The target was a DUF4351 domain-containing protein from Oceanospirillales.

Target sequence: MAGLAERLRTEGIQQGMQQGMQQGMQQGMQQGMQQGMQQGRQHEAQNMLRKLLMLKFGELPSWADTQIEAASIEQLENWMEGILSANTLEALIEPIQ

Starting binder sequence: MTVDEVFEAFAEEIEELVEETAELVEKSDLSPEEKVAILYGRGQILLDIFGSFYNKLKDVISERERLAYESRKAVVEKIIERYAERLR

Predicted starting complex, target first:
């Protein structure tokens, strides 16, 4: 799938919600719409967190990127908040214990 | 990083992504309504994340920093609207 088409699909959460509401009112739209919106929000939270981490710590090692890819929205938002006080990337993302 | 630097980084990233989105949808075969909906959809998600970050901090940062957030948010919102108007 070309990056353009994927970005348009991902970035069209509001339009997907509008179209999904029409079919979902007929077939159970609440689950499908919530799932799509959560994936879009996770993707954007990852974008924001990567930006902030690179500004503070520089290029991200692969282990950090793996953790970011696996993280929930809640974890990503907590890490964004923690960036203000974290002294190292490891202290923020891989806390001891 | 200072709170001001983080707010600036959020706003700049949102602006970059919104601009990129507007350019991508403009080249597509989508209707004007569909293009605007995609732009607003992505912009709203990004602004919600920015707002969630702000809400975690608002009770512990200065009045100046709270006003800085509101100012940067307002600029981003205006930029999104400018792109939406062009897509219509």
């Amino acid at each position: 799938m070309a990056g353009l088409a994927e970005r348009l699909r991902t970035e069209g959460i509001q339009q997907g919600m509008q179209q999904g509401m029409q079919q979902g009112m007929q077939q159970g739209m609440q689950q499908g719409m919530q799932q799509g919106m959560q994936q879009g929000r996770q993707h954007e939270a990852q974008n924001m967190l990567r930006k902030l981490l690179m500004l503070k710590f520089g290029e991200l090692p692969s282990w950090a990127d793996t953790q970011i890819e696996a993280a929930s929205i809640e974890q990503l938002e907590n890490w964004m908040e923690g960036i203000l006080s974290a002294n190292t990337l490891e202290a923020l993302i891989e806390p001891i214990q | 990083m200072t709170v001001d630097e983080v707010f600036e980084a959020f706003a700049e990233e949102i602006e970059e992504l919104v601009e990129e989105t507007a350019e991508l949808v403009e080249k597509s075969d989508l209707s004007p309504e569909e293009k605007v909906a995609i732009l607003y959809g992505r912009g709203q998600i990004l602004l919600d994340i920015f707002g969630s970050f702000y809400n975690k901090l608002k009770d512990v940062i200065s009045e100046r920093e709270r006003l800085a957030y509101e100012s940067r948010k307002a600029v981003v919102e205006k930029i999104i609207e400018r792109y939406a108007e062009r897509l219509r």

Nothing reported here was measured; all structures and outcomes are computed predictions.

## Mutant 1: R42K

R42K altered a binder arginine in helix 2 that formed salt bridges with target E11 and E44 and a backbone hydrogen bond with E11. Predicted binding strength was lower than for the starting design, which remained the incumbent. The binder moved, and lysine held only target E44, suggesting that positive charge alone could not replace arginine's broader hydrogen-bonding group.

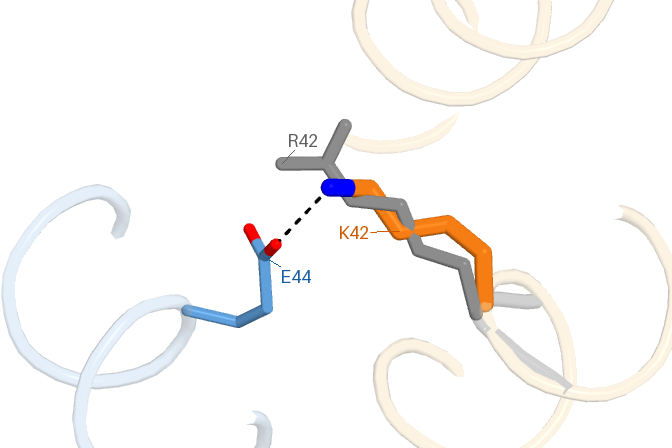
R42K near target E44, with the old binder overlaid on the new pose (old side chain gray, new orange, target residues blue). Each close-up shows one of several predicted models, with close polar atoms joined by dashes; the text follows the consensus of the predictions, so the two can differ.

## Mutant 2: I49V and S52R

In helix 2, binder I49 lay against target R41, E44, A45 and M80, while binder S52 hydrogen-bonded to target R41. Our model estimated that I49V with S52R boosted binding, and this mutant became the incumbent. In an altered pose, the valine kept target E44 and A45, and the arginine bridged to target E77 despite nearing the positive R41. Binder D48 also paired with target R41. These salt bridges may explain the gain, although neither change was tested alone.

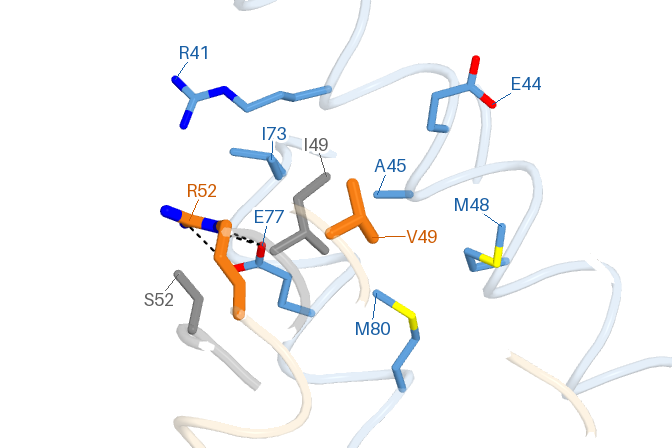
I49V and S52R among target R41, E44, A45, E77 and M80.

## Mutant 3: L46F and R52E

L46F enlarged a contact with target E44, and R52E reversed the charge paired with target E77. The combination was likely a setback. The phenylalanine still met target E44, but the glutamate faced E77 with like charge. Repulsion plausibly contributed, as the binder shifted and its V6 and F10 lost hydrophobic contacts.

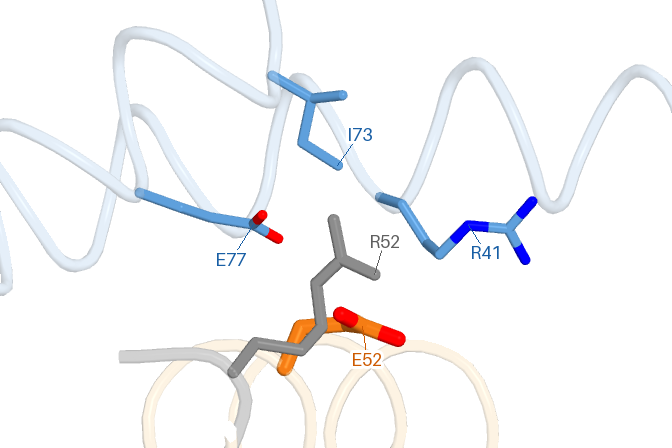
R52E beside target R41, I73 and E77.

## Mutant 4: L17R and E81F

Binder L17, in helix 1, touched target N47, whereas binder E81, in helix 3, had no stable contact. With L17R and E81F, binding would probably be little affected, so the incumbent was retained. The arginine only grazed target E44, and the phenylalanine found no partner. Binder I14 and V49 lost contact with target M48 and E44, respectively, at no evident cost.

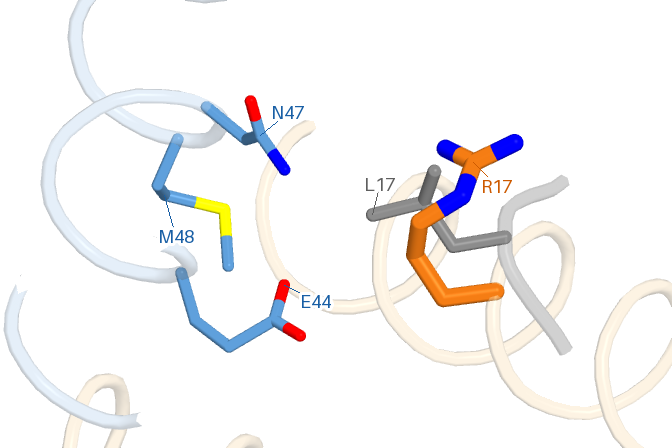
L17R near target E44, N47 and M48.

## Mutant 5: R42K and D48E

R42K and D48E altered the binder residues salt-bridged to target E44 and R41, respectively. Predicted binding dropped sharply. Both bridges survived, but the binder moved, the lysine no longer lay closely against target E44, and binder E16 lost its bridge to target K51. Side-chain geometry may have mattered alongside charge.

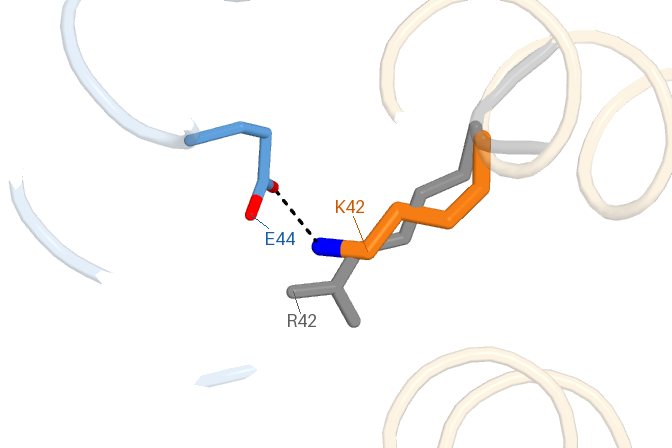
R42K at target E44, with the old binder overlaid on the new pose.

## Mutant 6: E13D and R88W

E13D shortened a helix 1 side chain resting against target M48 and K51, and R88W replaced the binder's terminal residue, which had no consistent contact. Modelled binding was weaker than for the incumbent. The aspartate kept both neighbours and bridged to target K51, while the tryptophan stayed unengaged. The pose changed, but the lost contacts matched those tolerated in mutant 4 and did not explain the decline.

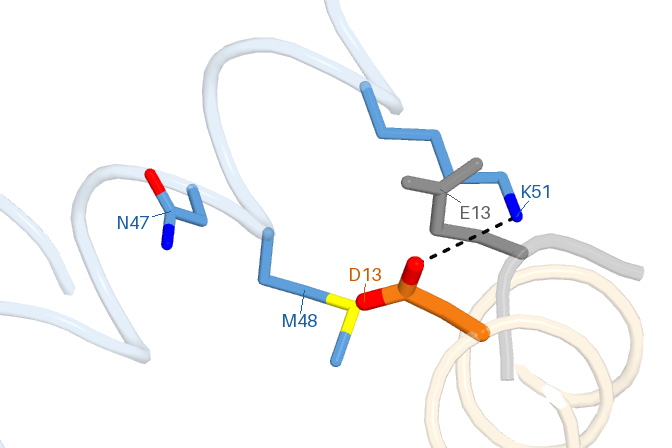
E13D beside target N47, M48 and K51.

## Mutant 7: Y40M

Y40M replaced a helix 2 tyrosine with no persistent target contact. Our model estimated essentially unchanged binding, and the change was not kept. Although the binder shifted, methionine also made no lasting contact, consistent with a position outside the interface.

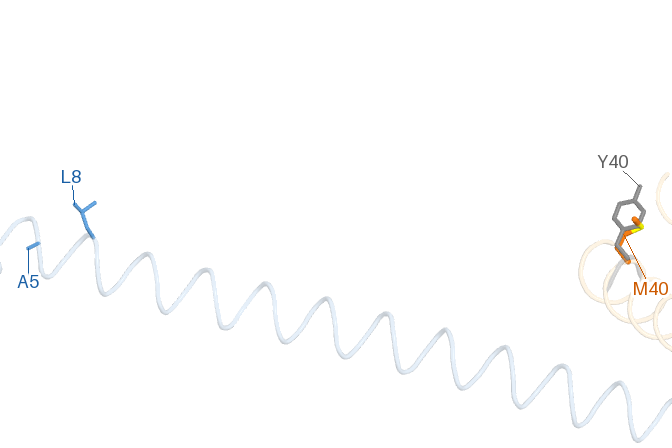
Y40M with target A5 and L8.

## Mutant 8: E13R and L17N

E13R reversed the binder charge beside target M48 and K51, and L17N made the contact with target N47 polar. Together they were likely a major setback. The arginine paired with target E44 and touched N47 and M48, while the asparagine merely brushed E44. As the binder moved, its F10 lost target L52, and its E12 replaced E16 as the partner of target K51. The new pairings apparently did not compensate for a displaced helix 1.

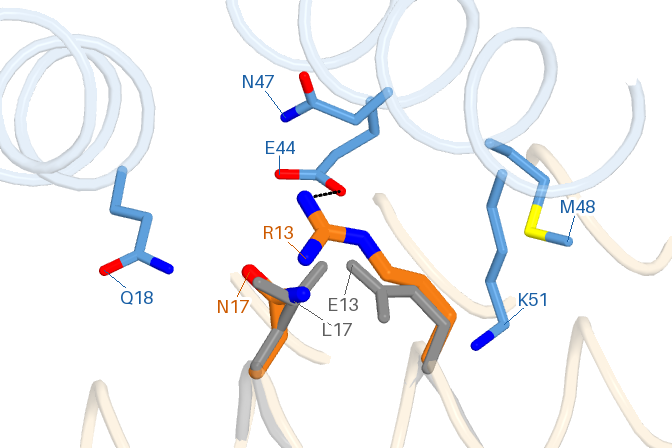
E13R and L17N near target E44, N47, M48 and K51, with the old binder overlaid on the new pose.

## Mutant 9: E13D

E13D alone shortened the binder side chain next to target M48 and K51. Binding would probably be compromised by this change, which was thus sufficient to account for mutant 6. Aspartate again bridged to target K51, but the pose changed and binder F10, I14 and V49 each lost a contact. The shorter reach may have drawn helix 1 out of position.

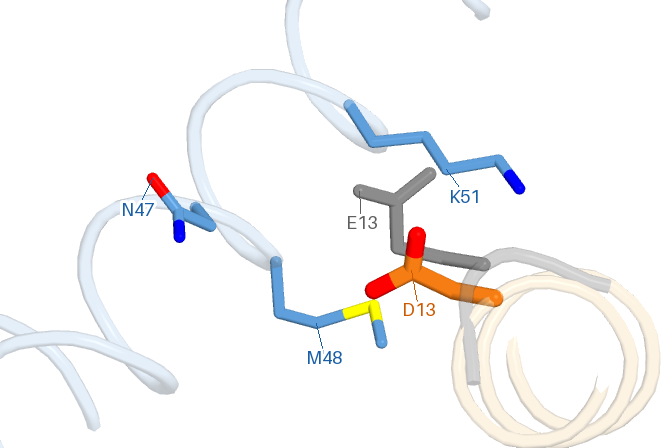
E13D with target N47, M48 and K51.

## Mutant 10: T2I and F53L

Binder T2, in the opening loop, skimmed target L84, and binder F53, in helix 2, rested on target M80. Given T2I and F53L, computed binding fell. Both contacts persisted, but binder L57 lost target E81. Leucine may have filled the space less well than the ring, though T2I could also have contributed.

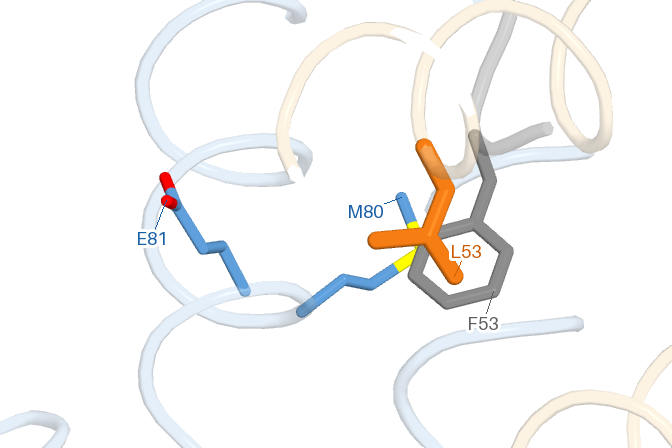
F53L beside target M80 and E81.

## Mutant 11: V60R

V60R replaced a valine in the loop after helix 2 that had no regular target contact. Predicted binding strength exceeded the incumbent's, and the change was carried forward. The arginine formed a salt bridge with target E81, as did binder K56. A long, positive side chain probably reached an acidic site inaccessible to valine.

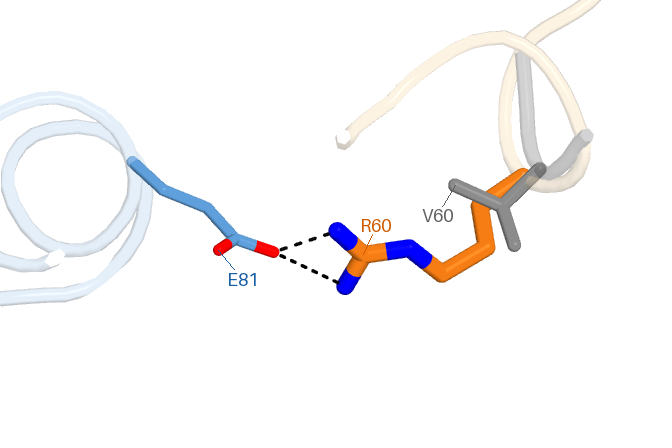
V60R with target E81.

## Mutant 12: K56R and L57I

In helix 2, binder K56 touched target E77, hydrogen-bonded to N78 and bridged to E81, while binder L57 lay against target E81 and L84. Our model estimated that K56R with L57I strengthened binding, making this the incumbent. Arginine bridged both target glutamates and kept the hydrogen bond, and isoleucine preserved leucine's contacts. Binder V49 and F53 regained target M80 and E81, respectively. The double bridge and closer packing could both have helped.

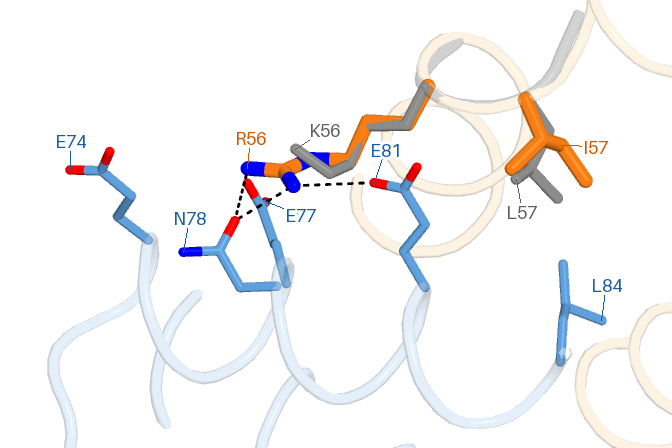
K56R and L57I beside target E77, N78, E81 and L84.

## Mutant 13: A9N and F10E

In helix 1, binder A9 lightly touched target M48, K51, L52 and L55, and binder F10 sat against target M48, L52 and M80. A9N with F10E was likely a severe setback. The binder shifted, the asparagine met target L55, and the glutamate retained only L52. Placing a charge in this hydrophobic patch was a plausible cause.

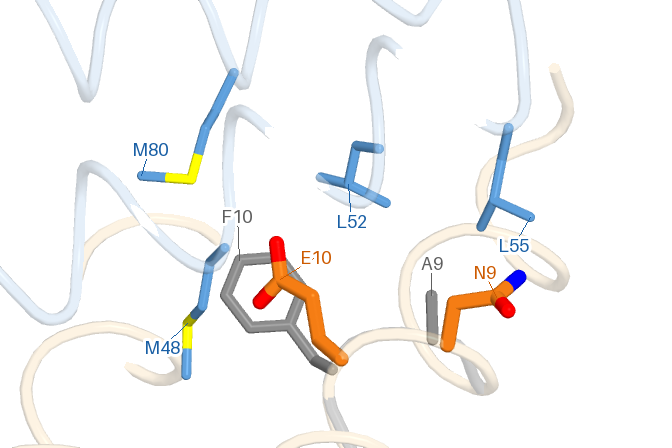
A9N and F10E near target M48, L52, L55 and M80, with the old binder overlaid on the new pose.

## Mutant 14: R42E and V49A

R42E reversed the charge paired with target E44, and V49A trimmed the side chain touching target E44, A45 and M80. Binding would probably be greatly impaired. The glutamate confronted target E44, the alanine lost stable contact, and the displaced binder gave up its D48 bridge to target R41. Repulsion and lost packing may both have contributed.

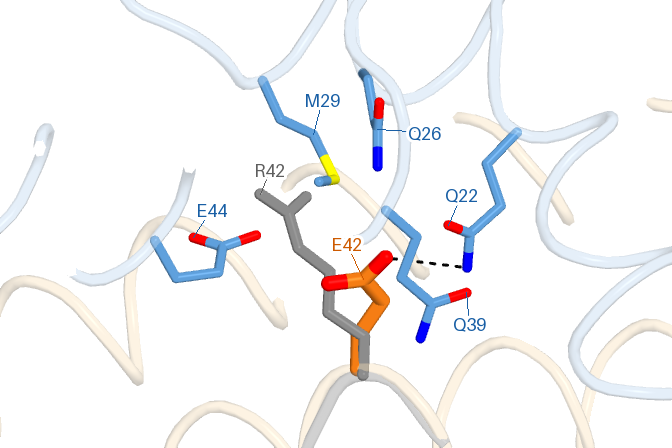
R42E near target Q39 and E44, with the old binder overlaid on the new pose.

## Mutant 15: V6M and R52Y

Binder V6, in helix 1, contacted target L52 and L84, while binder R52 touched target R41 and bridged to E77. With V6M and R52Y, predicted binding declined. Methionine added target I83, but tyrosine could only rest against E77. Binder R56 also lost target E77, and binder D48 lost target R41, suggesting that the charge network outweighed the added hydrophobic contact.

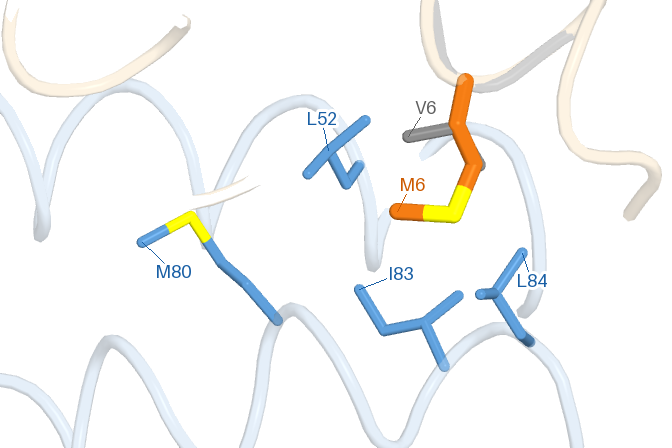
V6M among target L52, M80, I83 and L84, with the old binder overlaid on the new pose.

## Mutant 16: F10L and E16Y

F10L reduced the side chain against target M48, L52 and M80, and E16Y replaced a salt-bridge partner of target K51. Modelled binding was about level with the incumbent, which was retained. Leucine kept all three contacts, while tyrosine made no stable one and binder E13 also lost its bridge to target K51. Position 10 apparently needed hydrophobic bulk more than a ring, and the bridges seemed dispensable here.

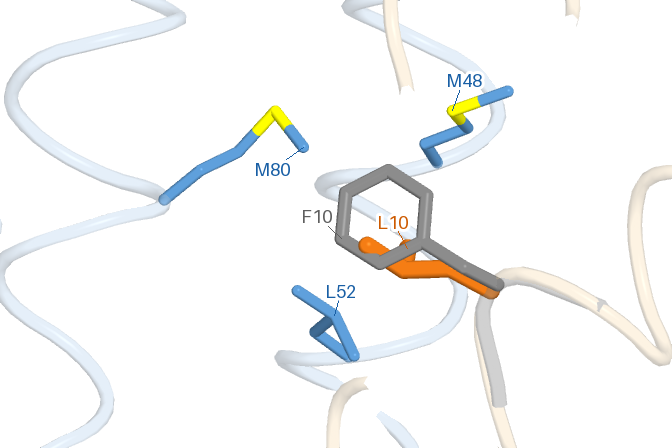
F10L against target M48, L52 and M80.

## Mutant 17: A9V and V49R

A9V enlarged a side chain grazing target M48, K51, L52 and L55, and V49R added charge where the binder met target E44, A45 and M80. Our model estimated that the pair diminished binding. The valine settled against target L52 and L55, and the arginine kept A45 and M80 while bridging to E77. However, binder M1, F10 and R42 lost packing with target L55, M80 and E44, respectively, possibly through crowding.

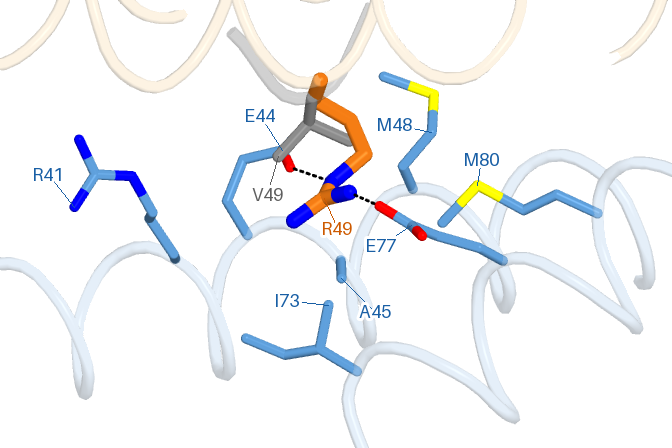
V49R among target R41, E44, A45, E77 and M80.

## What the predictions favored

The best design was mutant 12, carrying I49V, S52R, K56R, L57I and V60R. Its modelled interface was confident, and it was predicted to bind far better than the starting design.

Final binder sequence: MTVDEVFEAFAEEIEELVEETAELVEKSDLSPEEKVAILYGRGQILLDVFGRFYNRIKDRISERERLAYESRKAVVEKIIERYAERLR

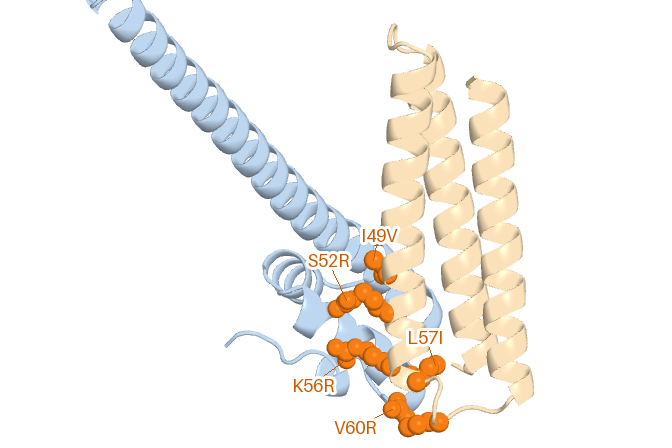
The final complex, with the target pale blue, the binder pale orange and side chains differing from the start as orange spheres.

The predictions favored arginines at binder positions 52, 56 and 60, facing target E77 and E81, with V60R the only gain isolated to one change. They also favored keeping binder R42 opposite target E44, and the best design paired binder D48 with target R41.

Hydrophobic binder residues at positions 1, 3, 6, 10, 53 and 57 covered target M48, L52, L55, M80, I83 and L84. Position 10 appeared to accept phenylalanine or leucine, and a compact valine suited position 49. Glutamate at position 13, beside target M48 and K51, outperformed aspartate.

The predictions argued against acidic binder residues at positions 10, 42 and 52, lysine at 42, and alanine or arginine at 49, although most of this evidence came from paired changes. A new salt bridge did not ensure a predicted gain when surrounding packing was lost.